# Side-chain requirements of a minibinder for a bacterial DUF302 domain-containing protein

Target, a bacterial DUF302 domain-containing protein: MKYGFSKITDYSFEEAIQKVTDELKKEGFGVLTTIDVKETLKNKLNVDFKKYTILGACNPSLAHQALQAEEELGLLLPCNVIVYEKEGKSVVSVFDPMILAYIIDNPNMKAVAEEVKIKLERVLEAV

Starting design, a 73-residue helical minibinder: SPEEIFRKLAMIKLFIRAFFLDDMDSMRQFADLAEGDPEMQELAERILRDPDDAEAWMKLFKLMAKRFGLSSN

Modelled complex:
């Protein structure tokens, strides 16, 4: 089962992070959290891992609408956007917001998820 | 089931916040959501007592992969 949408980019790892951050901002998404997975695994577990970053992205207006539809959604927010290296290229992946519409059976949640999906698809297209 | 999928996603989010962001309040909430799983709860308690316990973290990573059908990293 696919959990999100991915694009292989021509950017370096660091450039892909900057580019997706800039494109997210154009669609109203701010990056609230940044997790350097490679660094943290090495520091805490002495495990080597590929360059991999998790971005927690939030569009405040859409998050507000989503939380009005389901208060417990805060356990699943913010939505993740990831950047990682694979075979010498940088991959950008975004969480599929329609999964939230599936697990929360609510017409208002479905409407928000569809709008988020459209915006994130535009972000991926521009990266 | 949708409810079970929600619980699994929430537990994964809480685990990520606890491990990568040093959010031990999230580890406590993780333990609460792990109802009926004494092995996960014991590992969560070890981590709450000593967040630098790499063995407990590695065991919890493996246990989550087993329980949730995830690939191990």
């Amino acid at each position: 089962m696919k959990y999100g949408f991915s694009k292989i980019t021509d950017y370096s790892f660091e450039e892909a992070i900057q580019k997706v951050t800039d494109e997210l901002k154009k669609e109203g998404f701010g990056v609230l959290t940044t997790i350097d997975v490679k660094e943290t695994l090495k520091n805490k577990l002495n495990v080597d891992f590929k360059k991999y970053t998790i971005l927690g992205a939030c569009n405040p207006s859409l998050a507000h609408q989503a939380l009005q539809a389901e208060e417990e959604l805060g356990l699943l927010l913010p939505c993740n956007v990831i950047v990682y290296e694979k075979e010498g290229k940088s991959v950008v992946s975004v969480f599929d917001p329609m999964i939230l519409a599936y697990i929360i059976d609510n017409p208002n949640m479905k409407a928000v998820a569809e709008e988020v999906k459209i915006k994130l698809e535009r972000v991926l297209e521009a990266v | 089931s949708p409810e079970e999928i929600f619980r699994k996603l929430a537990m994964i989010k809480l685990f990520i916040r606890a491990f990568f962001l040093d959010d031990m309040d999230s580890m406590r909430q993780f333990a609460d959501l792990a109802e009926g799983d004494p092995e996960m709860q014991e590992l969560a308690e070890r981590i709450l007592r000593d967040p630098d316990d790499a063995e407990a973290w590695m065991k919890l990573f493996k246990l989550m992969a087993k329980r949730f059908g995830l690939s191990s990293n």

The site on the target was largely hydrophobic. On one side, the helical residues Val37, Thr40, Leu41, Lys44 and Leu45 lay next to Ile35 on a strand. The other side comprised the helical residues Glu72, Leu75, Leu76, Ile99, Tyr102 and Ile103, with Phe95 on a strand and Met1 and Tyr3 at the N terminus. The backbone around Leu77 and Pro78 and the side chain of Asn80 offered hydrogen-bonding partners.

The starting binder laid its first helix across this site. Its Pro2, Ile5, Phe6 and Ala10 covered the region around target Leu75 and Ile103, Lys13 reached the polar groups, and Phe19, Phe20 and Leu21 met the surface running from target Ile35 to Leu45. Binder Asp22 formed a salt bridge with target Lys44, while Met58 and Phe61 of the fourth helix rested on target Leu45.

All structures and effects described here were predicted by computation, and none was measured. Each design was made from the current lead, initially the starting design, and compared with it.

## The surface around target Leu45

The first design changed binder Met58 to Lys and was predicted to bind better. Lysine lay against target Leu45 as methionine had, and binder Phe61 gained a contact with target Leu41. The hydrocarbon stem of lysine can cover a leucine while its charged tip stays in water, which may suit this position, although the contacts gave no firm explanation for the gain. This design became the current lead.

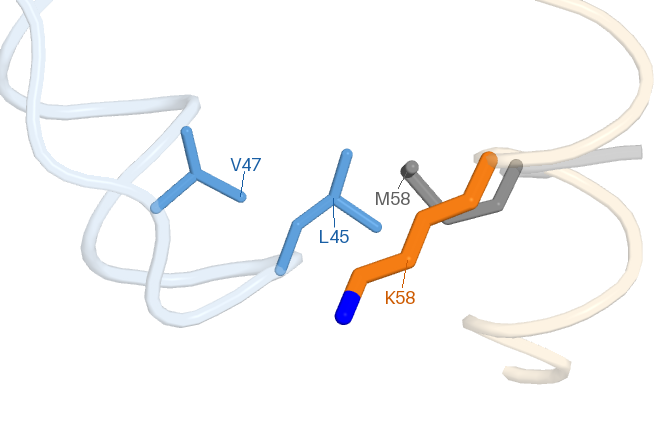
Binder Met58 to Lys is shown near target Leu45 and Val47, with the old side chain in gray, the new one in orange and target residues in blue, as in all close-ups. Dashes in these pictures mark polar contacts in a single prediction; the discussion ignores those that don't recur across predictions.

Combining Phe19 to Val with Asn73 to Leu gave a design predicted to bind far more weakly, for which no reliable complex emerged. Binder Phe19 had packed against target Thr40, Leu41, Lys44 and Leu45, and its backbone had hydrogen-bonded to Lys44. Binder Asn73 had only grazed target Leu41 and Tyr52. Replacing a broad ring with a short, branched side chain was the likelier cause, but the mutations were not tested separately.

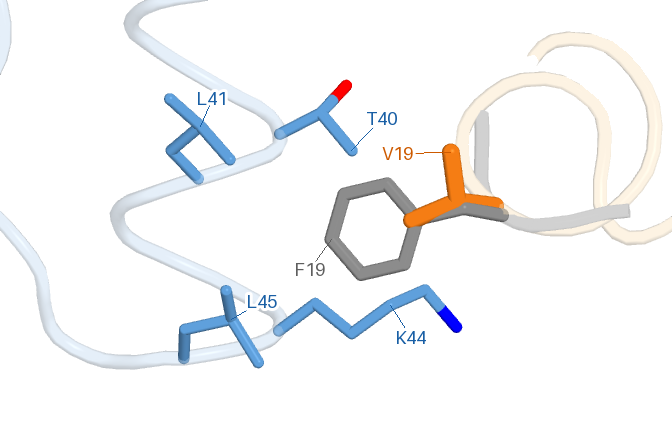
Binder Phe19 to Val is shown with target Thr40, Leu41, Lys44 and Leu45.

## The middle of the first helix and its flanks

With Leu9 to Ile and Leu21 to Lys, the binder was predicted to bind worse. Ile9 settled against target Leu76 and Phe95, whereas leucine had made only glancing contacts in that area. Lys21 kept the contact with target Ile35 and added a hydrogen bond to the backbone of Thr34, but binder Ala10 lost its hold on target Leu75. The new contacts thus brought no net benefit. Isoleucine is less favorable in a helix than leucine, and lysine brought a charge next to a nonpolar residue, so either could have contributed.

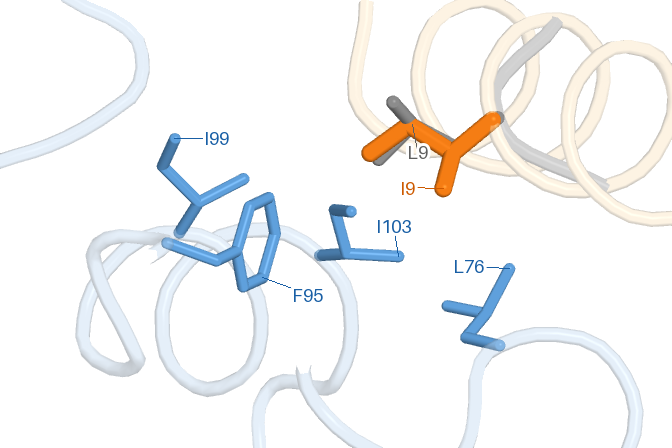
Binder Leu9 to Ile is shown with target Leu76, Phe95, Ile99 and Ile103.

Lys13 to Gln left predicted binding essentially unchanged. The binder's lysine had hydrogen-bonded to target Asn80 and the backbone of Pro78. Glutamine gave up Asn80, bonded to the backbones of both Leu76 and Pro78, and still packed against Leu76. A neutral amide apparently served about as well as a positive charge here. The current lead kept its lysine.

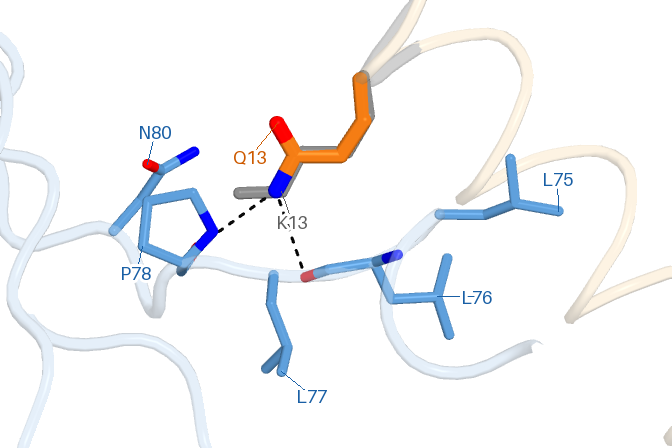
Binder Lys13 to Gln is shown with target Leu75, Leu76, Leu77, Pro78 and Asn80.

A design carrying Lys13 to Thr and Phe20 to Asn was predicted to bind much worse, and its position on the target could not be modelled with confidence. Threonine was probably too short to reach the partners of binder Lys13. Asparagine, meanwhile, put a small polar group where the ring of binder Phe20 had covered target Ile35, Val37 and Thr40. The two effects could not be separated.

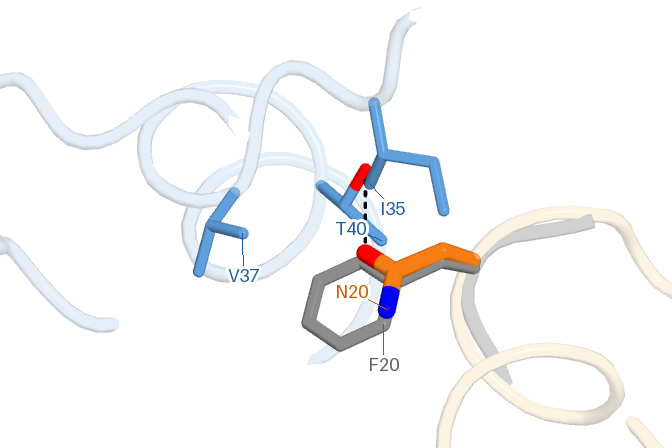
Binder Phe20 to Asn is shown with target Ile35, Val37 and Thr40.

Much weaker binding was also predicted for Phe20 to Ser together with Phe61 to Ser, again without a credible bound arrangement. These mutations removed the binder's ring over target Ile35, Val37 and Thr40 and its ring over Leu41 and Leu45. Serine offers little nonpolar surface and would be expected to leave both patches poorly covered.

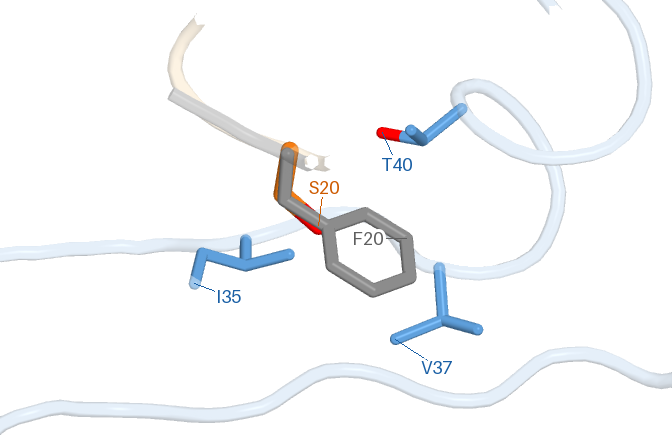
Binder Phe20 to Ser is shown with target Ile35, Val37 and Thr40.

The pair Arg17 to Lys and Ala54 to Val was predicted to bind about as well as the current lead. Binder Arg17 had donated a hydrogen bond to the backbone of target Leu77, whereas lysine found no lasting partner. At binder position 54, valine turned a marginal approach to target Leu45 into a packing contact. The loss and the gain may have cancelled, or both may have been minor. Neither mutation was retained.

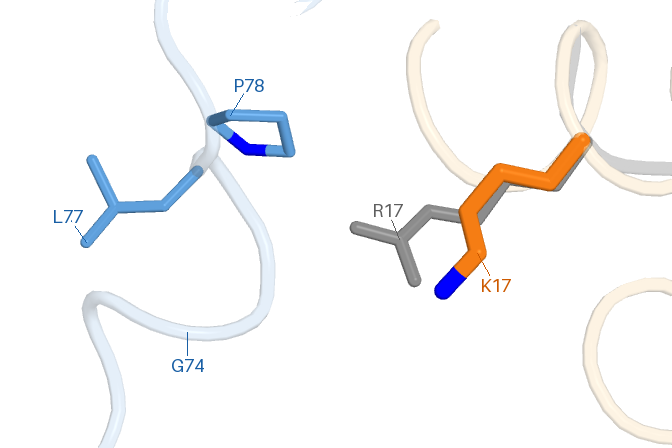
Binder Arg17 to Lys is shown with target Gly74, Leu77 and Pro78.

Leu9 to Met made no appreciable difference to predicted binding. The binder's flexible methionine reached target Leu76, Phe95 and Ile99, a region that leucine had only brushed. As with isoleucine, closer packing from this position did not yield a better design, and Leu9 stayed.

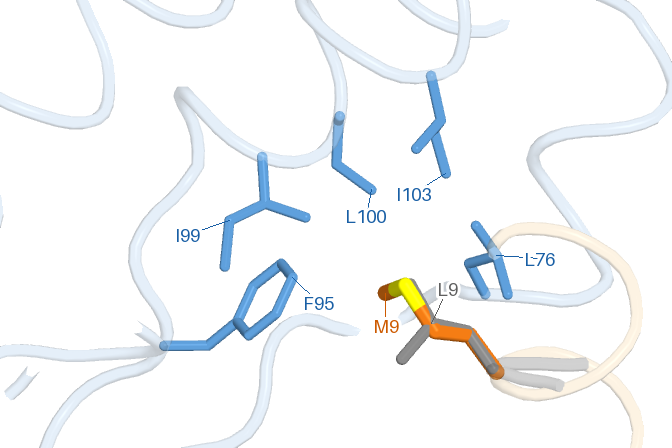
Binder Leu9 to Met is shown with target Leu76, Phe95, Ile99, Leu100 and Ile103.

## The hydrophobic patches and their rims

When Phe6 to His accompanied Phe20 to Asn, the design was predicted to bind far worse. Binder His6 retained target Leu76 and Ile103 but lost Glu72 and Leu75. Binder Asn20 stayed against target Ile35 and Thr40 and hydrogen-bonded to the latter, but no longer reached Val37. Elsewhere, binder Leu9 and Leu70 met target Tyr3, and binder Ile16 met target Ile54, suggesting a shifted fit. These additions apparently could not make up for placing smaller, more polar groups on both hydrophobic patches.

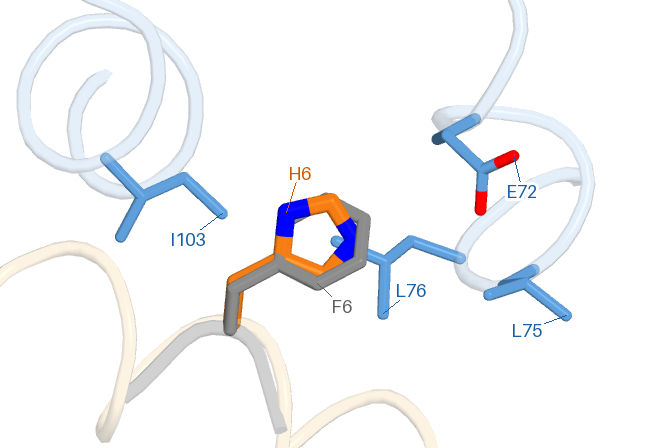
Binder Phe6 to His is shown with target Glu72, Leu75, Leu76 and Ile103.

The design with Phe20 to Met and Phe61 to Ile was predicted to bind more weakly, though the drop was less severe than in the earlier designs altering position 20. Binder Met20 preserved the contacts with target Ile35, Val37 and Thr40. Binder Ile61, however, lost target Leu41 and scarcely reached Leu45. The contacts pointed to position 61, although methionine might also have filled its site less well than a flat ring.

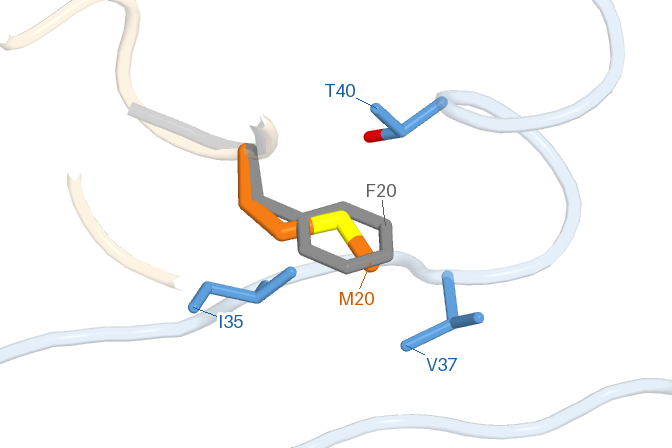
Binder Phe20 to Met is shown with target Ile35, Val37 and Thr40.

Ala10 to Met and Lys58 to Arg together were predicted to make the binder bind much more weakly. Met10 still touched target Leu75, and Arg58 kept target Leu45 while adding a hydrogen bond to its backbone. The only lost contact was between binder Phe6 and target Glu72. These modest changes did not account for so large a decline. Crowding by the larger residue at position 10 was one possibility, but neither mutation was isolated.

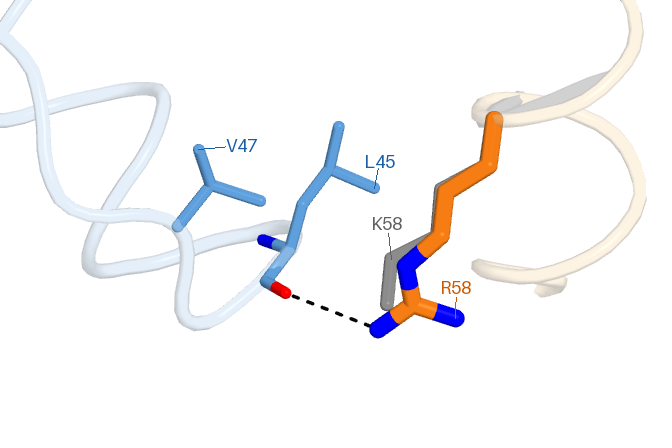
Binder Lys58 to Arg is shown with target Leu45 and Val47.

For Phe19 to Gln with Asp22 to Glu, the prediction was far weaker binding, with no dependable placement on the target. Glutamine replaced the binder's ring against target Thr40, Leu41, Lys44 and Leu45 with a polar amide. Glutamate kept the charge of binder Asp22 but lengthened the side chain that had paired with target Lys44. Loss of the ring seemed the more likely cause, though a disturbed salt bridge could have added to it.

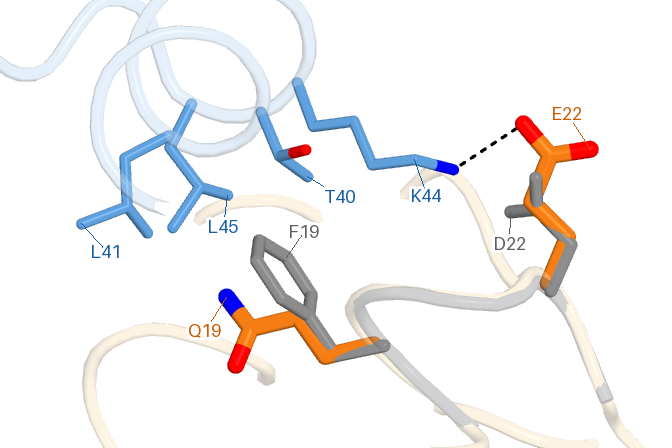
Binder Phe19 to Gln and Asp22 to Glu are shown with target Thr40, Leu41, Lys44 and Leu45.

Phe20 to Leu, made alone, was predicted to bind far worse and yielded no convincing complex. Because leucine is also nonpolar, hydrophobicity was evidently not sufficient at this binder position. Spanning target Ile35, Val37 and Thr40 probably required reach and shape that phenylalanine supplied, that methionine could partly imitate, and that the shorter leucine, asparagine and serine lacked.

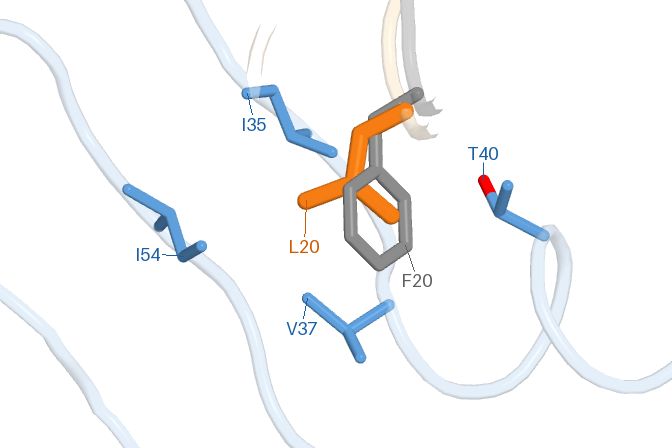
Binder Phe20 to Leu is shown with target Ile35, Val37, Thr40 and Ile54.

## The start of the first helix and the opposite aromatic cluster

A design combining Phe6 to Trp with Lys13 to Gln was predicted to bind more tightly. Binder Trp6 packed against target Leu75 and Ile103, without the contacts that phenylalanine had made to Glu72 and Leu76. Binder Gln13 again hydrogen-bonded to the backbones of target Leu76 and Pro78. Binder Leu9 gained target Phe95, while Ala10 lost target Leu75.

Since Gln13 alone had been neutral in the same background, the gain probably came from tryptophan or from its pairing with glutamine. A larger ring may have covered the nonpolar surface better, although the contacts alone did not show this. Both mutations entered the current lead.

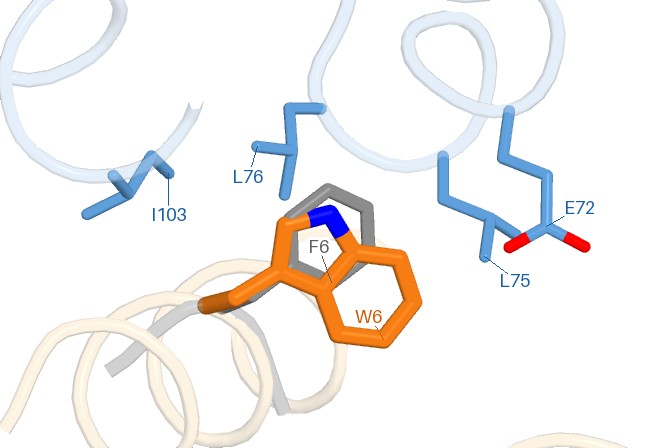
Binder Phe6 to Trp is shown with target Glu72, Leu75, Leu76 and Ile103.

Predicted binding was about the same after Ile5 to Leu. Both binder residues packed against target Tyr102 and Ile103, and leucine traded a contact with target Met1 for one with Ile99. This surface seemed to accept either aliphatic shape, and Ile5 was kept.

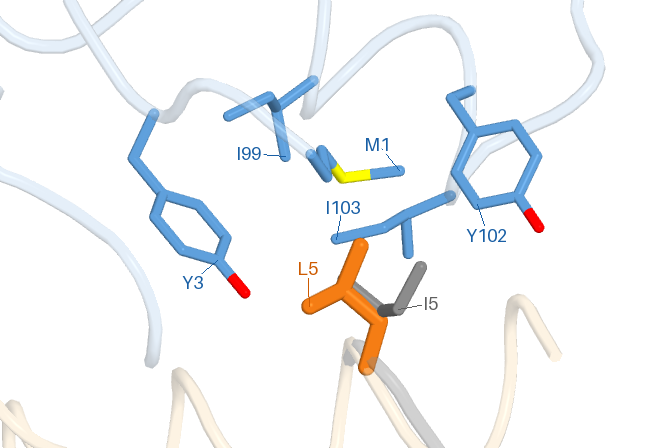
Binder Ile5 to Leu is shown with target Met1, Tyr3, Ile99, Tyr102 and Ile103.

Phe20 to Leu paired with Phe61 to Leu gave a design predicted to bind much worse, with no well-defined binding mode. The binder gave up its aromatic contacts with target Ile35, Val37 and Thr40 and with Leu41 and Leu45. Leu20 alone had caused a similar decline in the previous lead, so this design said little about Leu61.

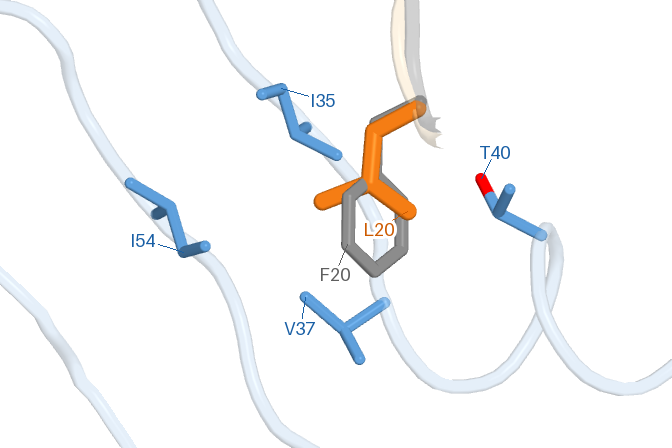
Binder Phe20 to Leu is shown with target Ile35, Val37, Thr40 and Ile54.

With Glu3 to Lys and Lys8 to Met, the binder was predicted to bind better. Binder position 3 had no persistent target contact before or after. At position 8, a hydrogen bond from lysine to target Tyr3 gave way to methionine packing against the same residue. Methionine sits well against aromatic rings and is easier to bury than a charged amine, which could explain the gain. An indirect effect of the charge reversal at position 3 could not be excluded. Both mutations were carried forward into the current lead.

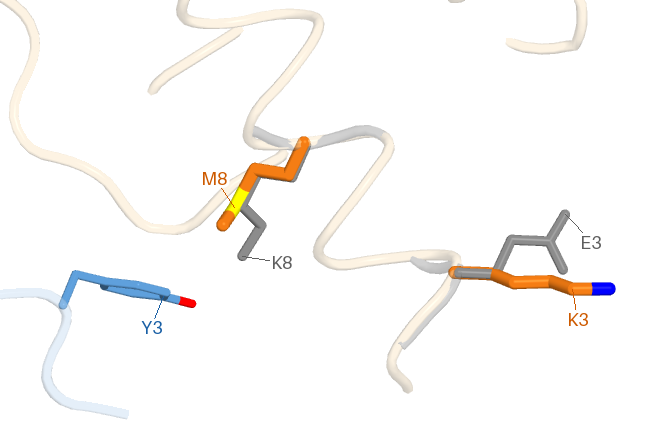
Binder Lys8 to Met and Glu3 to Lys are shown with target Tyr3.

The combination of Phe19 to Ile and Phe61 to Ala was predicted to bind far more weakly. Binder Ile19 only skimmed target Thr40, Lys44 and Leu45, losing Leu41 and the backbone hydrogen bond to Lys44, while Ala61 made no stable target contact. Binder Phe20 picked up target Leu41, and Ala54 and Trp57 met target Leu45, but binder Trp6 lost the contact it had in the current lead with target Leu76. Neighboring residues thus appeared unable to stand in for the missing rings.

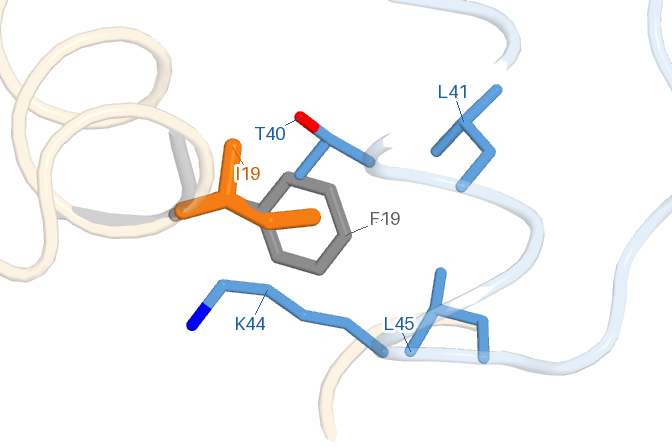
Binder Phe19 to Ile is shown with target Thr40, Leu41, Lys44 and Leu45.

## The final design and the preferences of the site

The best design overall carried Glu3 to Lys, Phe6 to Trp, Lys8 to Met, Lys13 to Gln and Met58 to Lys. It was predicted to bind far better than the starting design, and its interface was modelled with confidence.

Final design: SPKEIWRMLAMIQLFIRAFFLDDMDSMRQFADLAEGDPEMQELAERILRDPDDAEAWKKLFKLMAKRFGLSSN

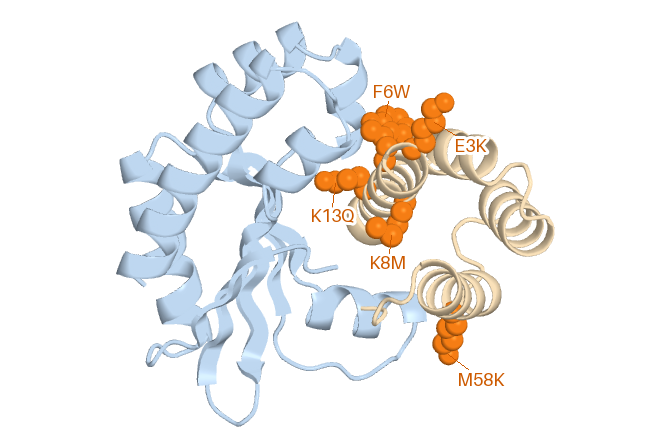
The final complex is shown with the target in pale blue, the binder in pale orange and the side chains that differ from the starting design as orange spheres.

The predictions favored an interface carried by aromatic binder residues at both ends of the site. At one end, Phe20 covered target Ile35, Val37 and Thr40, while Phe19 and Phe61 shared Leu41 and Leu45. The evidence was most direct for Phe20, as the other two were changed only alongside further mutations. Around this cluster, the favored design kept Leu21 on target Ile35, Asp22 paired with target Lys44, and Lys58 against target Leu45.

At the other end, the predictions favored a large aromatic residue at binder position 6, where tryptophan finally lay against target Glu72, Leu76 and Ile103. They also favored Met8 against target Tyr3, at least in combination with Lys3. Binder position 5 accepted isoleucine or leucine, and position 9 leucine or methionine. Between the ends, position 13 suited a long hydrogen-bond donor able to reach the target backbone near Pro78, with Arg17 bonding to the backbone of target Gly74 and Leu77 in the final complex.

The predictions argued against smaller or polar replacements for the binder's interface rings, including even leucine at position 20, and against combining Met10 with Arg58. An added hydrogen bond or peripheral contact was not in itself a sign of tighter predicted binding, and none made up for the loss of aromatic cover on the hydrophobic patches.